A phenylalanine, the only one in its chain, sat amid the largely hydrophobic site on this target, a DUF6457 domain-containing protein from Actinomycetes. The structures and binding effects below came from computational prediction, so treat them as plausible guesses rather than measurements.

Target sequence: MLEEWIKAVCQELGLDPGEVDRRLVLDLARDVAHGVARPGAPLTAFLLGLAVGRGASARDAAARITEMAEGWKQEDGAPDAAQPPTGVA

Starting minibinder: NSNSSEDKKRKMRDFLQILKKLKKILESDDAKEQEKLAKEVFELNAKIFDMKDFDKILKILEEAMKNATPRDFKVGARYFLVALMYVMANP

In silico complex, binder last:
């Protein structure tokens, strides 16, 4: 599944799975994908990584980003009208 | 499944190119090389997901990378990889 996929890719790239804040990044990716857009999640994670490399707290920065992502739909206007696809049973 | 076959092929090719470029970022200690590779990764990500307004997004990313060190790029690349795997696995 997802975890096995990540392990396989990490092995291919020679990454140590323990060096990545994997849980925090996965939660961030979910929050951004749902609150903003799916392709934005990898880009946002990259930006978080830059900030962490410069000494930012991964936890604090990710929490701020999640808060921004949750508010993104609200500030962009009402939710997408949560309309089901027309004709869907 | 035929009309998604070409799309899968392009996404797989682009995904494999991302992996190669991320590996090069992780192996490099040259921030200029890493920035060039990161831009290429962002472009491939945009193609995989058919992103709109990528030109505007790229300018923001370039600003963010302006003072990045090789260590910053390496952390960014690892985080990018994890998030990309999540999104690719959760259509």
């Amino acid at each position: 599944m997802l975890e096995e996929w990540i392990k396989a890719v990490c092995q291919e790239l020679g990454l140590d799975p323990g060096e990545v804040d994997r849980r925090l990044v996965l939660d961030l990716a979910r929050d951004v994908a749902h609150g903003v857009a799916r392709p934005g999640a990898p880009l946002t994670a990259f930006l978080l990584g830059l900030a962490v490399g410069r000494g930012a707290s991964a936890r604090d920065a990710a929490a701020r980003i999640t808060e921004m992502a949750e508010g993104w739909k609200q500030e962009d206007g009402a939710p997408d009208a949560a309309q089901p696809p027309t004709g869907v049973a | 499944n035929s009309n998604s076959s070409e799309d899968k092929k392009r996404k797989m090719r682009d995904f494999l190119q991302i992996l190669k470029k991320l590996k090069k970022i992780l192996e490099s200690d040259d921030a200029k090389e890493q920035e060039k590779l990161a831009k290429e990764v962002f472009e491939l990500n945009a193609k995989i997901f058919d992103m709109k307004d990528f030109d505007k997004i790229l300018k923001i990313l370039e600003e963010a990378m302006k003072n990045a060190t090789p260590r910053d790029f390496k952390v960014g690349a690892r985080y990018f990889l994890v998030a990309l795997m999540y999104v690719m696995a959760n259509p």

The binder's fourth helix ran along the site, while its second and third helices helped surround target Phe46. Each mutant was built on, and compared with, the best design so far, called the incumbent.

## Mutant 1

L61H/Y79R was predicted to impair binding. In the fourth helix, binder Tyr79 had hydrogen-bonded to target Asp21 and lain against Val25, Ala45, Leu48 and Gly49. Arginine kept only Val25 and Ala45. In the third helix, His61 retained the leucine's contact with target Leu47 and added a hydrogen bond to the Leu43 backbone. Both swaps put more polar groups on greasy surfaces, so either could have been responsible.

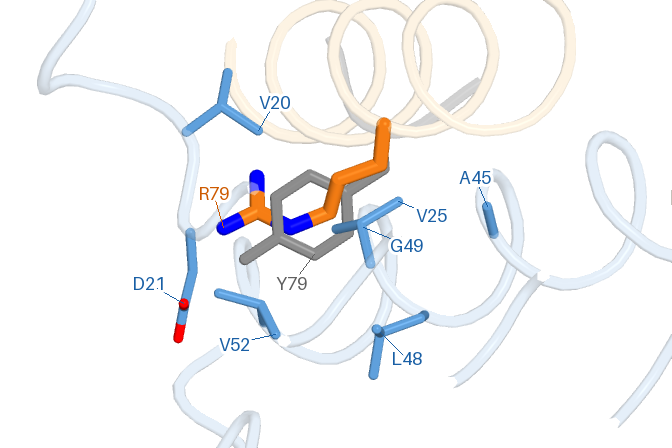
Y79R near target Asp21, Val25 and Ala45, with the old side chain gray, the new one orange and target residues blue. The close-ups each come from a single predicted structure, whose polar contacts are dashed; only those that persist from model to model count as bonds in the text.

## Mutant 2

Y79S/V87D was a far poorer predicted binder than the starting design. Of the tyrosine's target partners, little Ser79 reached only Ala45. Binder Asp87 kept the valine's backbone hydrogen bond to target Arg38 and added a salt bridge to it. That charge pair probably could not repay the loss of a well-seated ring, though the aspartate may have carried its own cost.

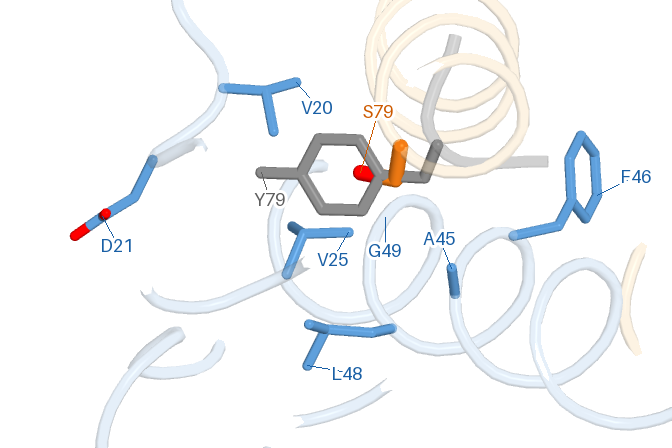
Y79S with target Asp21, Val25, Ala45 and Leu48.

## Mutant 3

The predicted effect of E6A/D72E was positive, and this mutant became the incumbent. Binder Asp72, early in the fourth helix, had touched target Leu50 and Gly53 and hydrogen-bonded to the Arg54 backbone. The longer glutamate traded that bond for packing against Arg54, perhaps a better fit for its reach. Binder position 6 made no steady target contact either way, so the contacts could not explain any contribution from it.

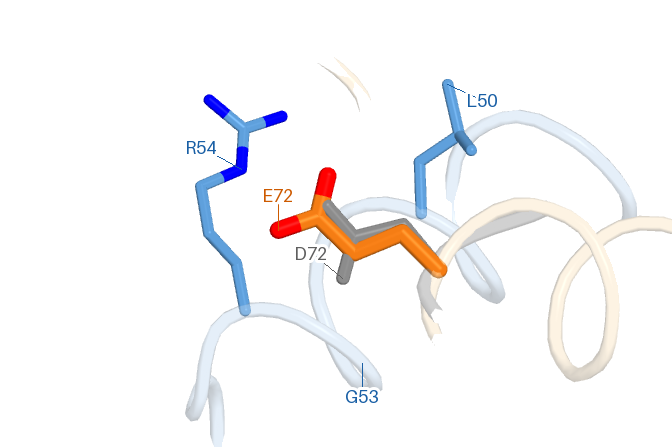
D72E beside target Leu50, Gly53 and Arg54.

## Mutant 4

L19V/V75S was expected to hurt. In the binder's first helix, the shorter Val19 held on to target Leu13 but lost Val9. Binder Val75 had covered target Gly49, Val52 and Gly53, whereas serine met only Gly49, hydrogen-bonding to its backbone. Glycines leave a shallow spot on a helix that an opposing side chain can fill, and the lost nonpolar contact plausibly outweighed the new bond.

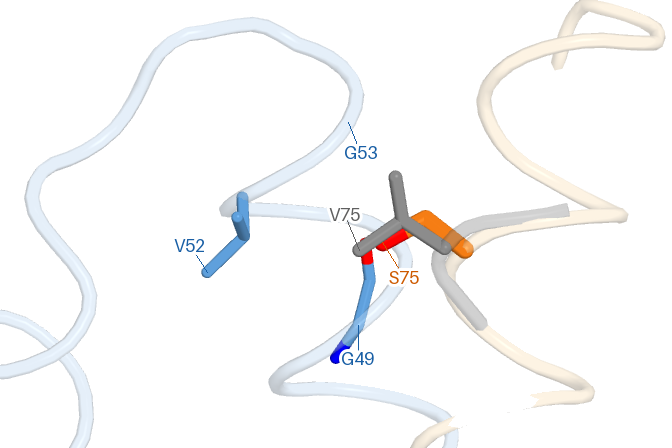
V75S opposite target Gly49, Val52 and Gly53.

## Mutant 5

L26W/F49D left predicted binding about the same, and the incumbent stayed. Binder Trp26 rested on target Leu15 as the leucine had, finding no new partner for its bulk. In the second helix, Asp49 preserved the phenylalanine's contact with target Pro39 and formed a salt bridge with Arg38. Exposed salt bridges often gain little because water already solvates both charges, which may have applied here.

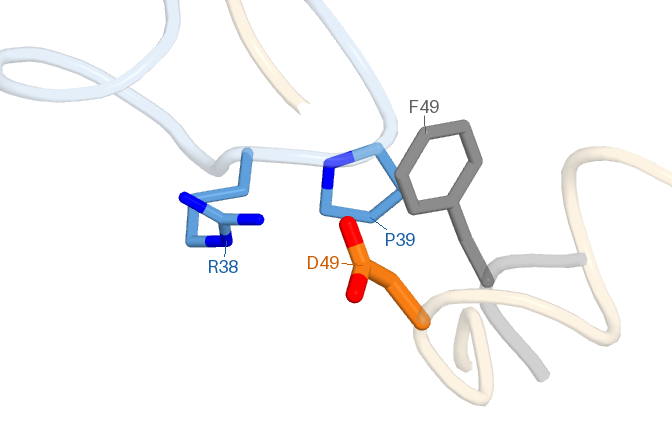
F49D next to target Arg38 and Pro39.

## Mutant 6

L19Y/G76L was predicted to destabilize the complex severely. Binder Gly76 had only grazed target Phe46, Gly49 and Leu50, and leucine pressed against them all. However, binder Phe73 lost target Phe46, and binder Asn45 lost its hydrogen bond to target Pro39, suggesting that the added bulk disturbed a close fit. Binder Tyr19 also gave up target Val9, so the blame could not be assigned cleanly.

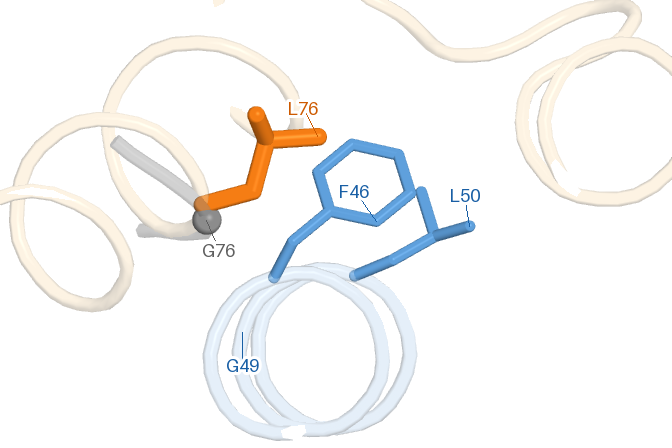
G76L facing target Phe46, Gly49 and Leu50.

## Mutant 7

For G76L/F80M, the predicted effect was strongly negative. Binder Leu76 again met target Phe46, Gly49 and Leu50, and binder Phe73 again came away from Phe46. Binder Met80 kept the former ring's partners, target Pro42 and Phe46. G76L was never tried alone, but its presence in both of these large setbacks suggested that the helices needed glycine's small size to sit together.

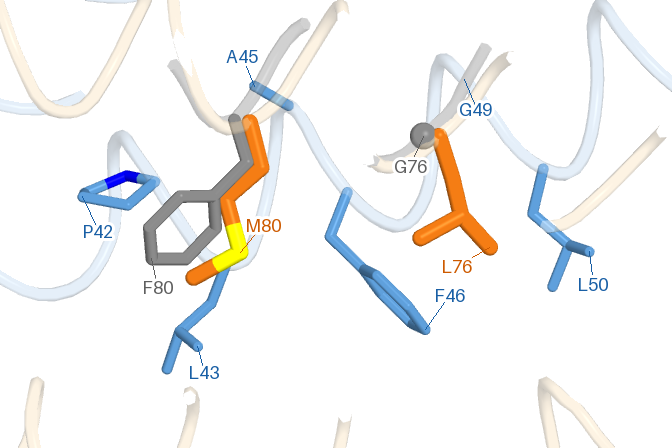
F80M and G76L around target Pro42, Phe46, Gly49 and Leu50.

## Mutant 8

F49I/V82I made no appreciable difference to predicted binding and was not kept. Binder Ile49 touched target Arg38 as well as Pro39. In the fourth helix, Ile82 retained the valine's contacts with target Arg22, Val25 and Leu26 and also reached Ile6. Both swaps preserved hydrophobic character, so their effects may have been small, or may have cancelled.

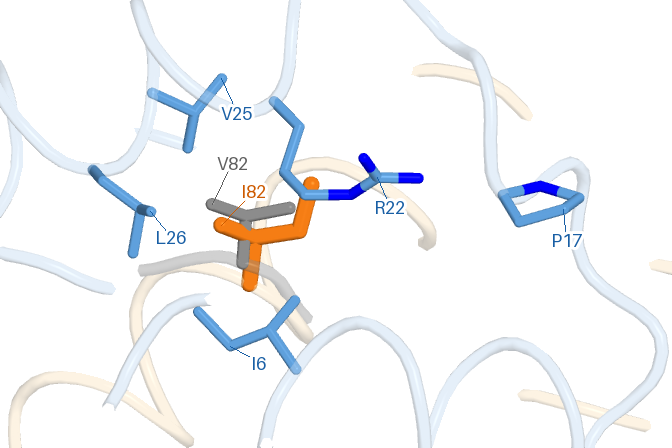
V82I among target Ile6, Arg22, Val25 and Leu26.

## Mutant 9

L61F/V87T was a poorer predicted binder than the incumbent. Binder Phe61 spread beyond target Leu47 onto Leu43 and Phe46, while Thr87 kept the valine's packing and backbone hydrogen bond with target Arg38. The contacts did not explain the decline. The ring may have crowded its neighbors, or the threonine hydroxyl may have suited its surroundings less than a methyl did.

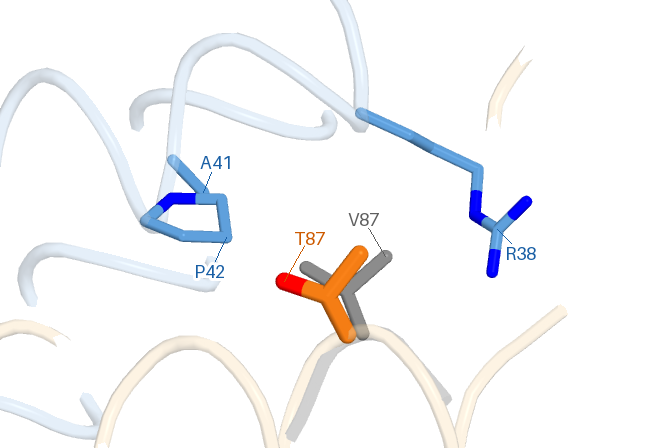
V87T by target Arg38, Ala41 and Pro42.

## Mutant 10

N45H/V82I was predicted to improve binding, and both swaps were carried forward. In the binder's second helix, His45 preserved the asparagine's hydrogen bond to the target Pro39 backbone while laying its ring against Pro39, Pro42 and Leu43. Binder Ile82 this time had the same partners as valine. Histidine's combination of bonding and packing seemed the likelier cause, since V82I had already appeared in a neutral mutant, but neither swap was isolated.

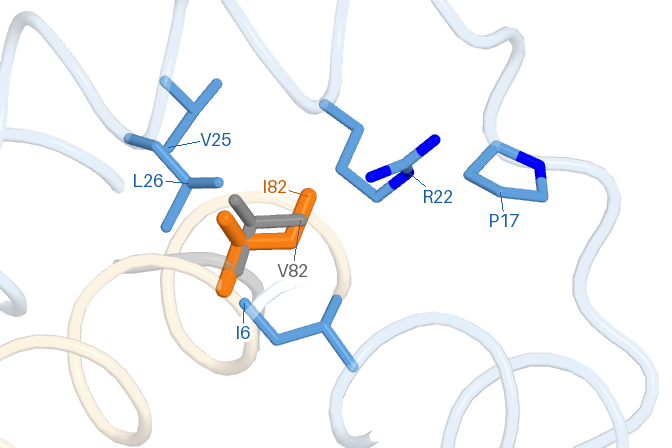
V82I with target Pro17, Arg22, Val25 and Leu26.

## Mutant 11

L26E/E72V was predicted to stabilize the complex and took over as the incumbent. Binder Val72 gave up the glutamate's salt bridge to target Arg54 but still lay against Leu50, Gly53 and Arg54, and the backbone of binder Lys66 gained a hydrogen bond to that arginine. A compact nonpolar group may have suited this patch. Binder Glu26 still touched target Leu15, possibly with its carbon chain while its charge faced water. Either swap could have supplied the gain.

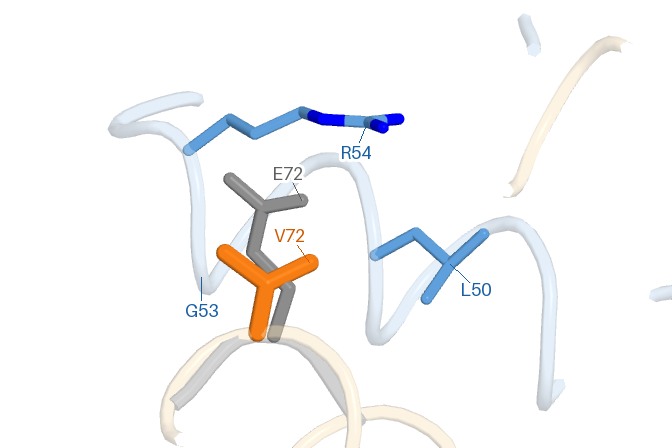
E72V against target Leu50, Gly53 and Arg54.

## Mutant 12

The predicted effect of E26W/F49L was negative. Binder Trp26 stayed on target Leu15 and binder Leu49 on target Pro39, so the immediate partners offered no explanation. Elsewhere, binder Arg78, Tyr79 and Leu81 lost target Leu15, Pro17 and Cys10, respectively. That hinted at a looser fit around the target's loop, although tryptophan had been tolerated in an earlier background.

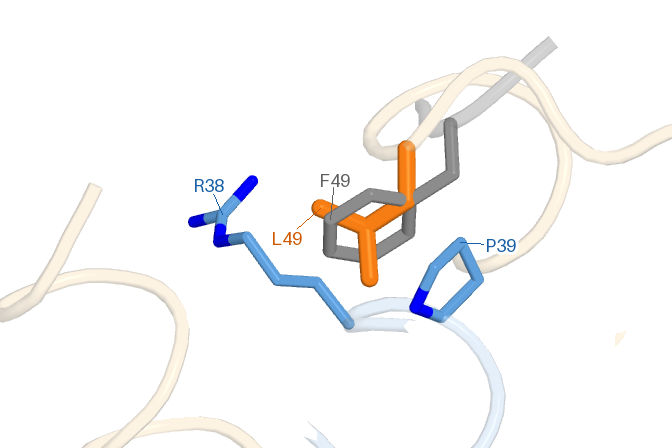
F49L alongside target Arg38 and Pro39.

## Mutant 13

E26I/K52D was expected to hurt badly. Binder Ile26 no longer held steady contact with target Leu15, and binder loop position 52 had no steady partner before or after its charge reversal. Several fourth-helix residues picked up target Val20, while binder Tyr79 lost target Pro17 and Asp21, hydrogen bond included. The damage may therefore have been indirect, with no clear sign of which swap caused it.

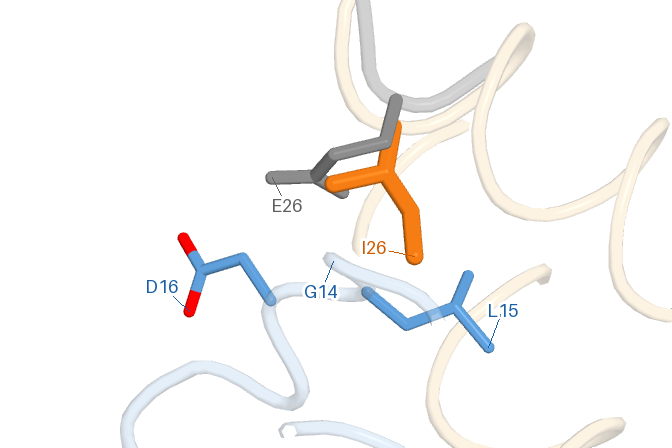
E26I near target Gly14, Leu15 and Asp16.

## Mutant 14

K66D/P91E was predicted to impair binding. In a binder loop, Asp66 kept the lysine's backbone hydrogen bond to target Arg54, and the terminal Glu91 merely brushed target Arg38, as proline had. Neither acid formed a salt bridge with its neighboring arginine. Binder Tyr79 and Leu81 lost target Pro17 and Cys10, but nothing at the swapped positions showed why.

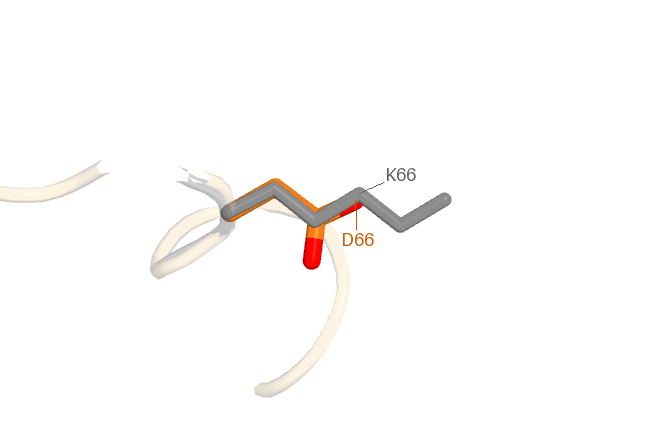
K66D, with no target residue close enough to be drawn.

## Mutant 15

With M51I/A64K, predicted binding was essentially unchanged, so the incumbent remained. Binder loop residue Ile51 kept target Pro39 but lost the methionine's contact with Leu43. In the third helix, Lys64 retained the alanine's backbone hydrogen bond to target Arg54 and reached Leu47, presumably with its long hydrocarbon stem. The packing gained may have offset the packing lost.

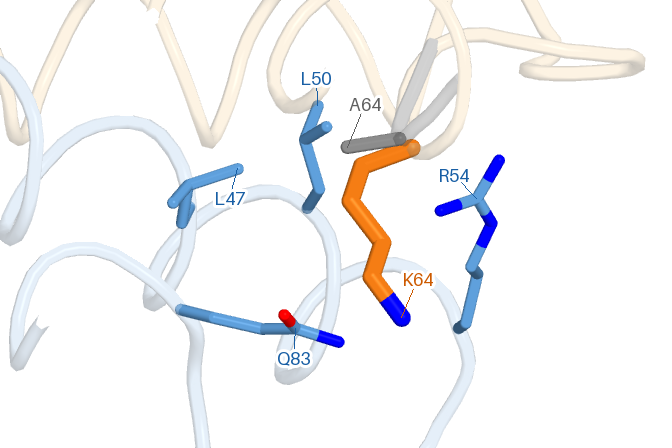
A64K beside target Leu47, Leu50 and Arg54.

## Mutant 16

A64E/Y86Q was a much poorer predicted binder. Late in the fourth helix, Tyr86 had covered target Leu26, Ala29 and Arg30. Glutamine kept only Leu26 of these and hydrogen-bonded to the target Arg22 backbone, while binder Tyr79 lost its bond to target Asp21. Binder Glu64 added contact with target Leu47 and a salt bridge to Arg54. The new polar links apparently could not replace a broad aromatic surface.

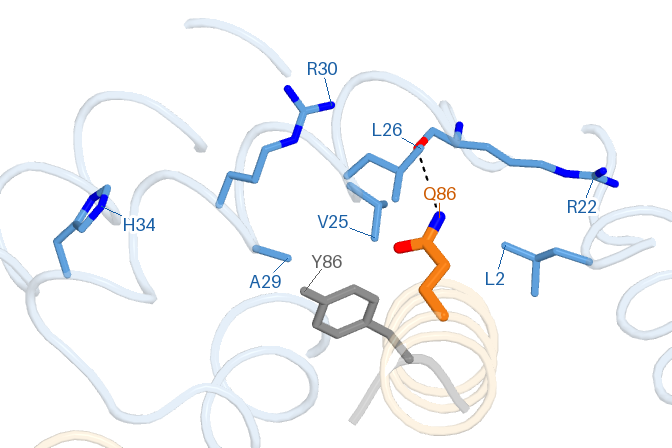
Y86Q with target Arg22, Leu26, Ala29 and Arg30.

## Mutant 17

The predicted effect of L61M/V72K was roughly neutral, and neither swap was kept. Flexible binder Met61 extended from target Leu47 to Leu43 and Phe46. Binder Lys72 retained the valine's partners but placed a positive charge near target Arg54, which lost its hydrogen bonds to the backbones of binder Ala64 and Lys66. Better packing may have balanced that repulsion.

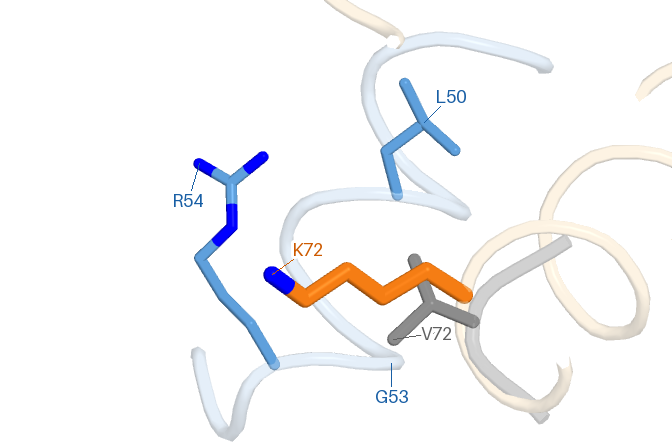
V72K next to target Leu50, Gly53 and Arg54.

## What the target wanted

The best design was mutant 11, a far better predicted binder than the start, with a confidently modelled interface. Relative to the start, it carried E6A/L26E/N45H/D72V/V82I.

Final sequence: NSNSSADKKRKMRDFLQILKKLKKIEESDDAKEQEKLAKEVFELHAKIFDMKDFDKILKILEEAMKNATPRVFKVGARYFLIALMYVMANP

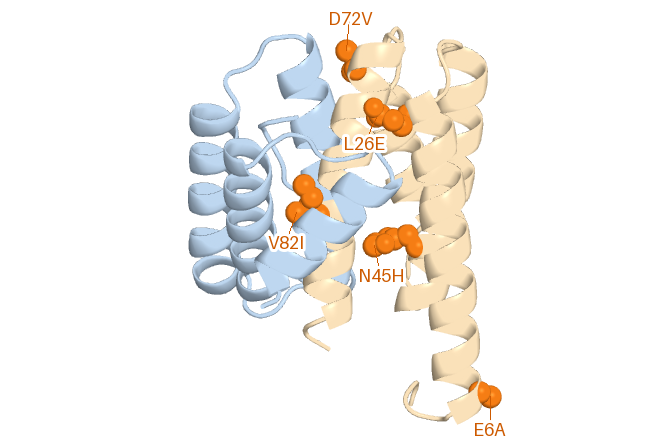
The final complex, with the target pale blue, the binder pale orange and side chains that differ from the start as orange spheres.

Although every swap came paired with another, the predictions broadly favored a closely seated, mostly hydrophobic fourth helix. That meant binder Tyr79 spanning target Asp21, Val25 and Leu48, and binder Tyr86 covering target Leu26, Ala29 and Arg30. Opposite the target stretch from Phe46 to Arg54, they favored compact binder residues, namely valine at 72 and 75 and glycine at 76. Aliphatic side chains suited binder positions 61, 82 and 87, and the best design used His45 to both hydrogen-bond and pack at target Pro39.

The predictions disfavored mutants that added bulk at binder position 76, removed either of those tyrosines, or made 75 or 87 polar. New salt bridges to target Arg38 or Arg54 were no reliable route to improvement, and they did not rescue mutants that gave up Tyr79 or Tyr86.